User: The target is a polymer-forming cytoskeletal protein from Hyphomicrobiales.

Target sequence: MALKTVSAEEWLAEVARRTALLPAGLGDYIGRFELTPAGMPLADIAAGYQAGDLRVDGDFQPQSLITAVDGHLTVDGLVSTQGGDGADGNATLIVFGDVRCKTLINEWSSIIIVTGDLIVEDWVYAGRADSALLVGGDFRTPIYIGADIGVTVGGTIAVDYAYGYATDLPEPGQTYGARKALENRSWREIAARLGLGREVTAEEYLMEALDMRVITTGSLLPG

Starting binder: GGVPTPEGARIIAGLLIVKEALKFMLQILQVMPGKSPETKQLIIDLKKVYAKVDLLIHRLEQGKTKPEDRATLEEFQRQAAELKARYDAILA

Backbone model:
């Protein structure tokens, strides 16, 4: 589904206007982000905008470098900043509402901002090259795998299996709002959960296997 | 974790230079309009090498330096130079 194409200037103005309506703590934090690719003239930036709720029956992989949804985003499948001809990374997705999806990939210098709750039914794979994830409300997913990413959550965090490096979920006092301590699982538990128990025989190979699987297939799960 | 060994810290310094070069190329290529199949493949190859470099930095930061790690850094430097040549050719 193609969102409405707008100029990057119109996009930034609408996002700024909508951000100003958020609670001050969240709005101020969003204001710290550079939402457009560095060094790219605004006239060259493809921008997509949705006024109101958006429901996607398959995967949602924005075609625009910067994408905004002013409403709730519900996706039956994957939400990804990877894939498609305009969003191989270095992309921004901001949702003024809740996000619910089956799986989520936020990688390769990309920014995802959800002002409400983020509920990912199966897994989140996040990071690389200074990616960022901001959730204004609660963040919930069974599996979180992350590396080289900044994460901020304003509400509670509910994750059953967390693993990764350079991706510690927010420490107490480093988020605006409530927080929850996250219990890391062993790499063997993660490998078994993701169908890598036979292939991955040492911890150092787990992240490499997950990275290669996601790079080549777009999924943390086998085939 | 741990802290890097002195040898590990020297290797990390080299790996960070490689990582930044790979990131720079990725960020430029990722926003190009109308990417050729060659450009798309270079993005994939850059991601693969970036991820391996990053994992090695992580292991070295934990103080788990291995004798072969210097040679691994040198191999990543060669791969980064090869990737840079492909990058330069695309942007020519």
């Amino acid at each position: 589904m193609a969102l409405k194409t707008v100029s990057a200037e119109e996009w930034l103005a609408e996002v700024a206007r909508r951000t100003a309506l958020l609670p001050a703590g969240l709005g101020d934090y969003i204001g710290r982000f550079e939402l457009t690719p560095a060094g790219m003239p605004l006239a060259d930036i493809a921008a997509g905008y949705q006024a109101g709720d958006l429901r996607v029956d398959g995967d949602f992989q924005p075609q625009s470098l910067i994408t905004a949804v002013d409403g709730h985003l519900t996706v039956d499948g994957l939400v990804s900043t990877q894939g498609g001809d305009g969003a191989d990374g270095n992309a921004t997705l901001i949702v003024f509402g809740d996000v619910r999806c089956k799986t989520l990939i936020n990688e390769w210098s990309s920014i995802i901002i959800v002002t409400g709750d983020l509920i990912v039914e199966d897994w989140v794979y996040a990071g690389r090259a200074d990616s960022a994830l901001l959730v204004g409300g609660d963040f919930r997913t069974p599996i979180y795998i992350g590396a080289d990413i900044g994460v901020t959550v304003g509400g509670t965090i509910a994750v059953d299996y967390a693993y990764g490096y350079a991706t510690d979920l927010p420490e107490p006092g480093q988020t605006y709002g409530a927080r929850k301590a996250l219990e890391n699982r062993s790499w063997r538990e993660i490998a078994a959960r993701l169908g890598l128990g036979r292939e991955v025989t040492a911890e150092e190979y787990l992240m490499e296997a997950l990275d290669m699987r996601v790079i080549t297939t777009g999924s943390l799960l086998p085939g | 974790g741990g802290v890097p060994t002195p040898e590990g810290a020297r290797i990390i310094a080299g790996l960070l230079i490689v990582k930044e070069a790979l990131k720079f190329m990725l960020q430029i290529l990722q926003v190009m309009p109308g990417k050729s199949p060659e450009t798309k493949q270079l993005i994939i190859d850059l991601k693969k090498v970036y991820a391996k470099v990053d994992l090695l930095i992580h292991r070295l930061e934990q103080g788990k330096t291995k004798p072969e790690d210097r040679a691994t850094l040198e191999e990543f430097q060669r791969q980064a130079a090869e990737l840079k040549a492909r990058y330069d050719a695309i942007l020519a």

All structures and binding outcomes here are predictions, with no measured affinities behind them.

What does I43F/Y50V do to the binder?

Reply: Predicted affinity falls sharply. In the second helix, Y50 lies against target W108, R128 and A129 and hydrogen-bonds to D148 and the A129 backbone; valine keeps only W108. F43 gains contact with target D88, but binder Q27 loses its bonds to target N90 and S109. Either edit could be responsible.

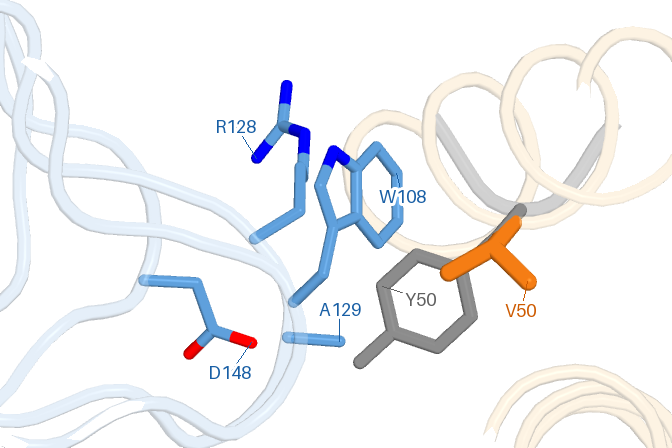
Y50V beside target W108, R128, A129 and D148, with the old side chain gray, the new one orange and target residues blue. Here and below, any dashes link polar atoms that lie close in one sampled model; the text goes by what most predictions agree on, which may be fewer bonds.

User: And K40Y/L55H, both in the second helix?

Reply: This scores below the start. Y40 rests against target D85 and A87, giving up lysine's salt bridge to D85. H55 keeps leucine's contacts with target Y165, M207 and E208 and adds hydrogen bonds, including to R128 and D211. These may not repay the lost charge pair or the cost of burying a polar ring.

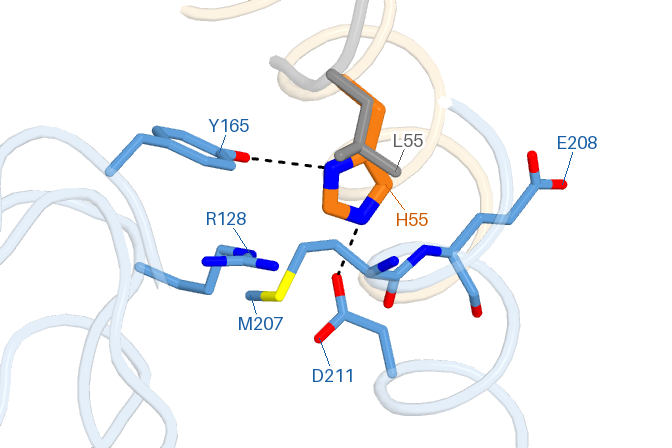
L55H with target R128, Y165, M207, E208 and D211.

User: What about I44F/L55M?

Reply: Predicted binding is essentially unchanged, so the start remains the best design so far. Binder position 44 only grazes target I215 with either side chain. M55 stays on target Y165 but trades M207 and E208 for E203 and E204, suggesting some room for a flexible hydrophobic residue.

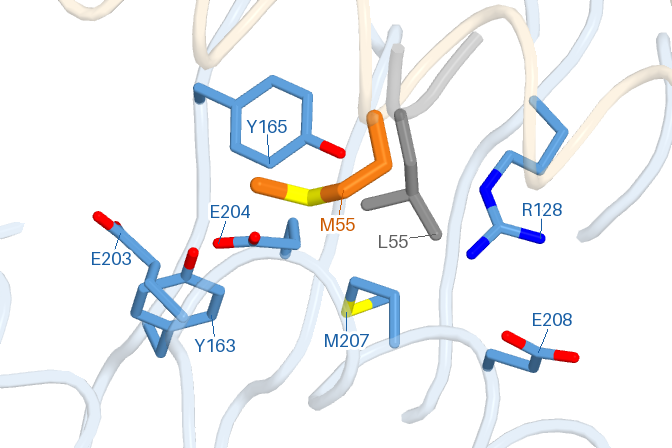
L55M with target Y165, E203, E204, M207 and E208.

User: How does K23R/V31M fare in the first helix?

Reply: It is predicted to be tolerated, without a gain, and is not kept. R23 preserves the salt bridge to target D130. V31 nestles among target P37, M40, L65 and N90, whereas methionine touches only P37. A new bond from binder Q30 to target N90 may help offset that.

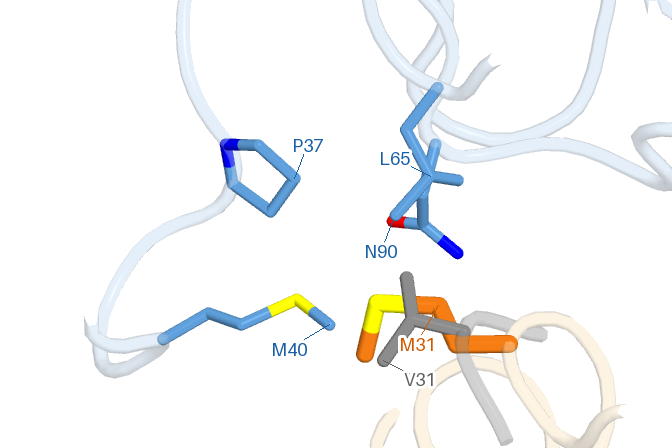
V31M with target P37, M40, L65 and N90.

User: What happens with P33K/K47R?

Reply: Predicted affinity rises, making this the best design so far. In the second helix, K47 hydrogen-bonds to target Q82 and the D88 backbone; R47 bonds to the backbones of both G86 and D88, still lying against W108. Arginine's broad, hydrogen-donating tip plausibly suits this acidic loop. K33, in a binder loop, only brushes target D44, though replacing proline may also free the backbone, so the credit stays shared.

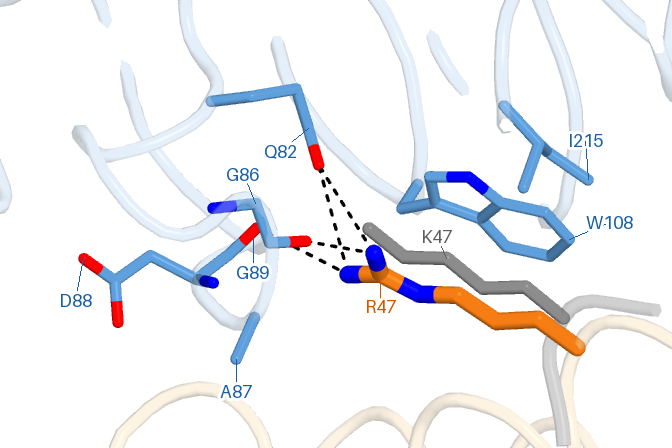
K47R with target Q82, G86, D88 and W108.

User: From there, Q27N/Y50T?

Reply: This is predicted to bind more tightly and becomes the best design so far, carrying P33K/K47R along. Q27 has only been resting on target N90, while the shorter N27 hydrogen-bonds to N90 and S109. T50 keeps target W108 but gives up R128 and A129. Binder Q30 and M32 gain backbone-to-backbone bonds with target D88 and G86, and K33 meets D85. The smaller side chains may let the loops settle together.

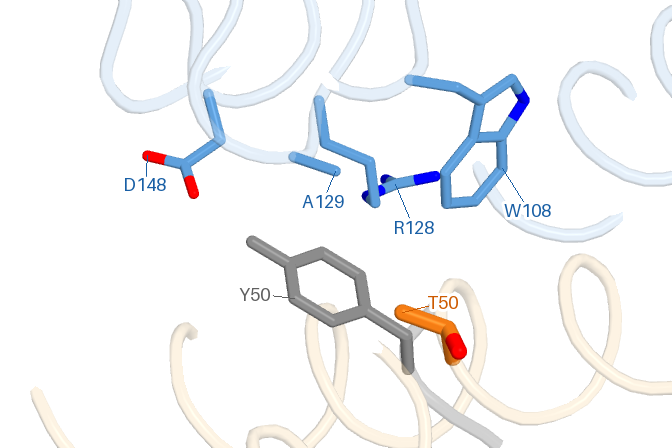
Y50T with target W108, R128, A129 and D148.

User: What does R47I/K66L do?

Reply: It is predicted to be severely damaging, and no reliable binding arrangement emerges. In the best design so far, R47 hydrogen-bonds to target Q82 and pairs with D88, while loop residue K66 pairs with target E204. Hydrophobic replacements can make neither salt bridge, a likely cause.

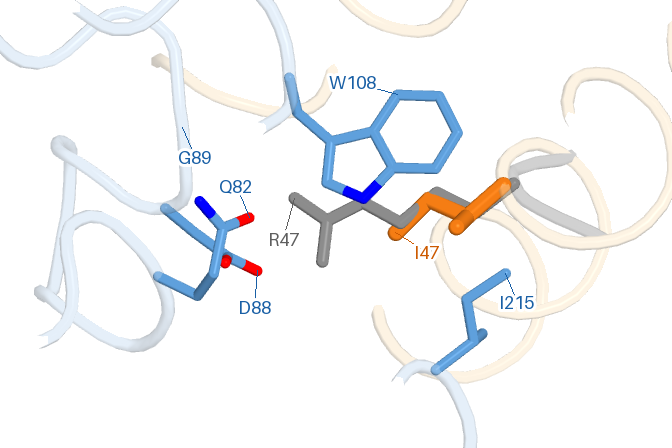
R47I laid onto the earlier design's pose, with target Q82, D88, W108 and I215.

User: And K33R/D54G?

Reply: Predicted binding is reduced, and the binder shifts position. D54, in the second helix, makes a salt bridge to target R128 and a hydrogen bond to Y165; glycine makes neither and generally weakens helices. R33 loses lysine's contact with target D85, and the backbone bonds to target G86 and D88 disappear.

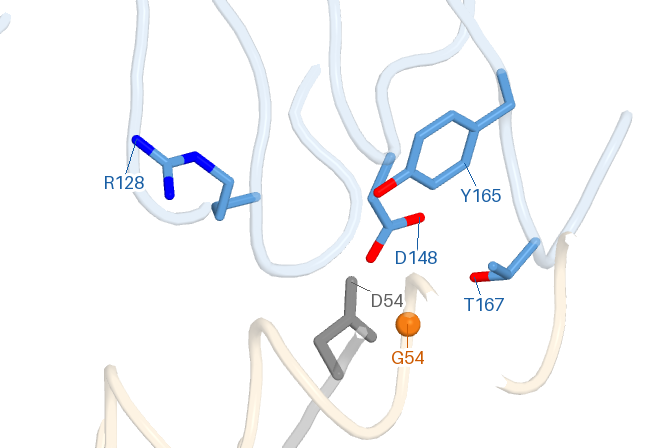
D54G with target R128, D148, Y165 and T167.

User: How about K33P/R47K?

Reply: It scores below the best design so far. P33 leaves target D85. K47 still reaches the target's G86 and D88 backbones but lacks arginine's Q82 bond and D88 salt bridge. This reversal supports the K33/R47 combination without separating the two.

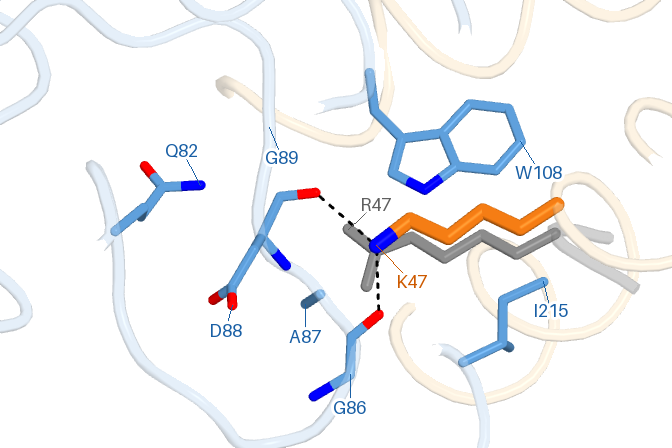
R47K with target Q82, G86, D88 and W108.

User: What comes of R47D/K52M?

Reply: Predicted affinity drops steeply, with no dependable placement of the binder. Aspartate puts a negative charge where R47 pairs with target D88, so repulsion is plausible. M52 also removes a positive charge from the second helix, where K52 lies against target E208 and M212.

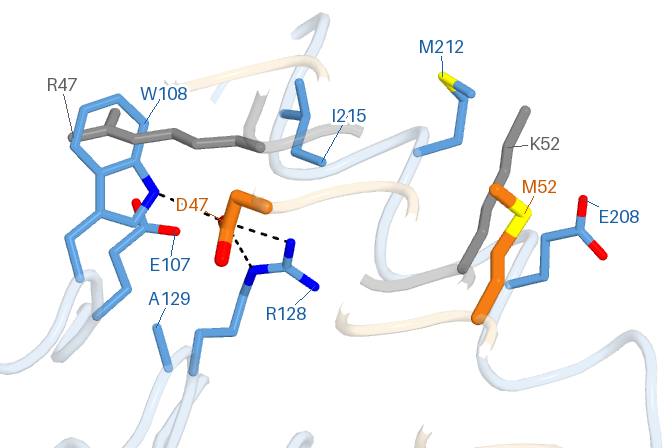
R47D/K52M with target W108, E208, M212 and I215.

User: And Q30L/R47K?

Reply: The design is predicted to bind more weakly. L30 sits against target D88, G89 and N90, but its side chain cannot make glutamine's hydrogen bond to N90, and the backbone bond to D88 goes too. K47 retains only its contacts with target W108 and I215. Both edits remove polar links to the same loop.

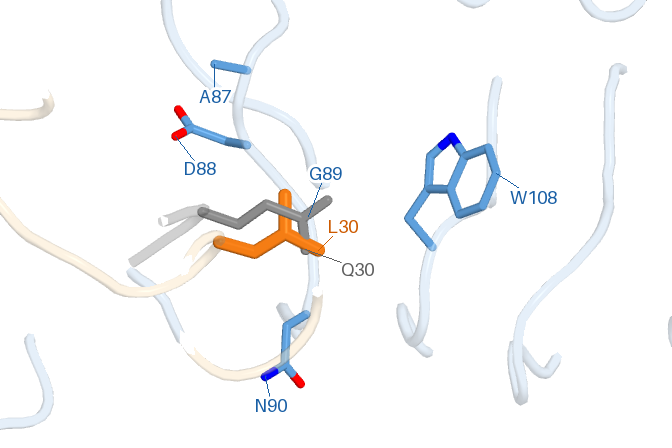
Q30L with target D88, G89, N90 and W108.

User: What about N27Q/R47K?

Reply: This scores far below the best design so far. Q27 still bonds to target N90 and S109, but K47 lacks the Q82 bond and D88 salt bridge, and binder Q30 and M32 lose their backbone pairing with the target. Side-chain length may matter for seating the neighbors.

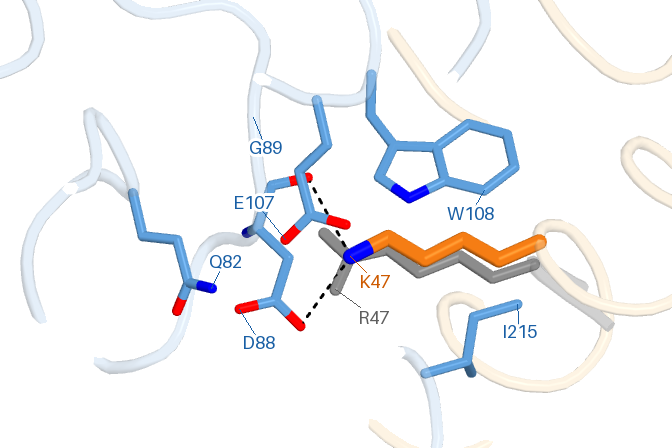
R47K with target Q82, D88, W108 and I215.

User: How does L26G/M32A fare?

Reply: Predicted binding is greatly reduced. L26, in the first helix, covers target W108, which glycine scarcely reaches. A32 loses the backbone bond to target G86. Alanine has the same backbone groups as methionine, so that loss probably reflects a change in loop shape or seating.

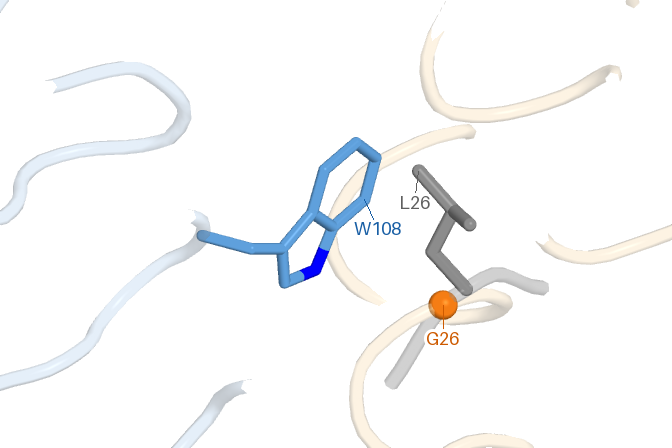
L26G with target W108.

User: And R47E/D54Y?

Reply: Predicted affinity falls a long way. E47 stays against target W108 and I215, even hydrogen-bonding to W108, but loses Q82 and D88. Y54 lies along target R128, A129 and D148 without aspartate's salt bridge or Y165 bond. Contact alone apparently cannot replace matched charges.

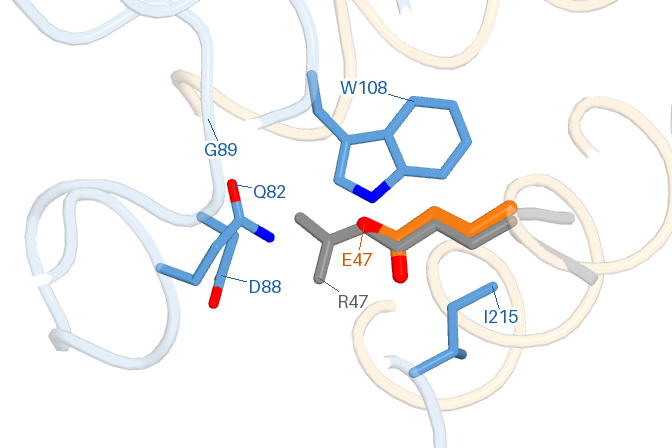
R47E with target Q82, D88, W108 and I215.

User: What does Q30R/K35L do?

Reply: It is predicted to be highly damaging, leaving no trustworthy model of the complex. Q30 fits against target D88 and bonds to N90, where arginine may be too long. L35 removes a loop lysine that only skims target D85 and D88 but may supply a helpful charge.

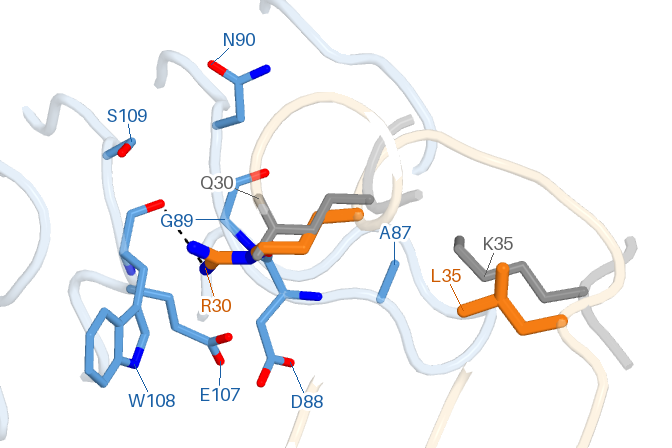
Q30R/K35L with target A87, D88, G89 and N90.

User: How about N27T/K48A?

Reply: It is predicted to bind much more weakly. T27 hardly reaches target N90 and loses asparagine's bonds to N90 and S109; binder Q30 and V31 also let go of N90. A48, in the second helix, still touches target M212 as lysine does. The visible losses center on position 27, though K48A may contribute.

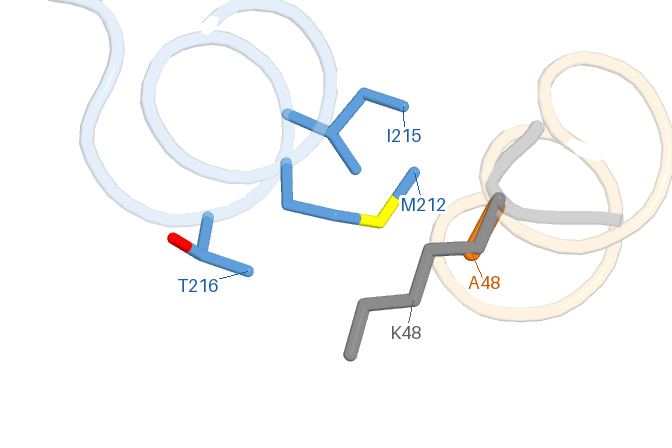
K48A with target M212, I215 and T216.

User: And K35R/A51R?

Reply: Predicted binding is sharply reduced, and no convincing bound position is found. A51, in the second helix, tucks against target R128 and D211, so arginine could crowd the site and repel R128. R35 keeps its positive charge and seems the milder edit, but neither is tested alone.

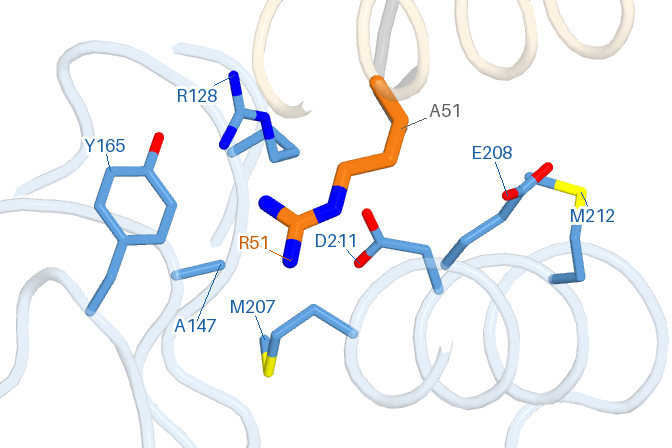
A51R with target R128, Y165, M207 and D211.

User: Which design comes out best overall?

Reply: The one carrying Q27N/P33K/K47R/Y50T, which is predicted to bind far more tightly than the start and has a confidently modelled interface.

Final binder: GGVPTPEGARIIAGLLIVKEALKFMLNILQVMKGKSPETKQLIIDLRKVTAKVDLLIHRLEQGKTKPEDRATLEEFQRQAAELKARYDAILA

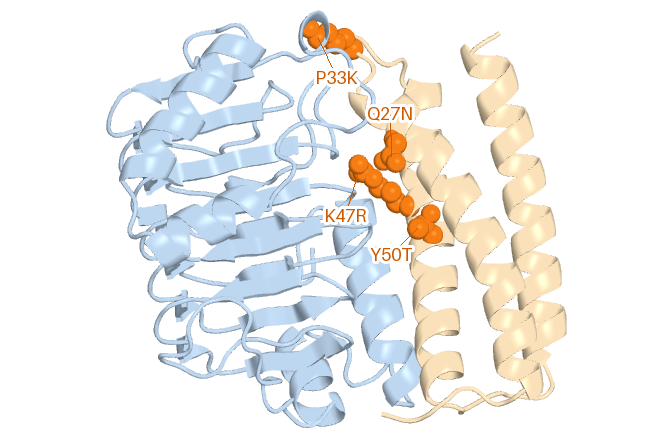
The final complex, with the target pale blue, the binder pale orange and side chains that differ from the start as orange spheres.

User: What does this target want from a binder?

Reply: The predictions favor a close polar fit to the target's loop from D85 to N90. Binder R47 pairs with target D88 and bonds to Q82, N27 and Q30 offer amides to target N90, and the backbones of Q30, M32 and G34 bond to the loop, with K33 alongside. Target W108 is covered by binder L26, T50 and R47. Tyrosine is dispensable at 50, at least when threonine comes with N27.

Along the second helix, they favor a small residue at 51, aspartate at 54 for target R128 and Y165, and leucine or methionine at 55 against Y165. Binder K19, K23 and K66 complement target D148, D130 and E204, with arginine tolerated at 23.

Since the edits come in pairs, the cautions are inferences. The predictions disfavor replacing R47, especially with an acidic or hydrophobic residue, putting glycine at 26 or 54, swapping out the amides at 27 and 30, and adding bulk at 51.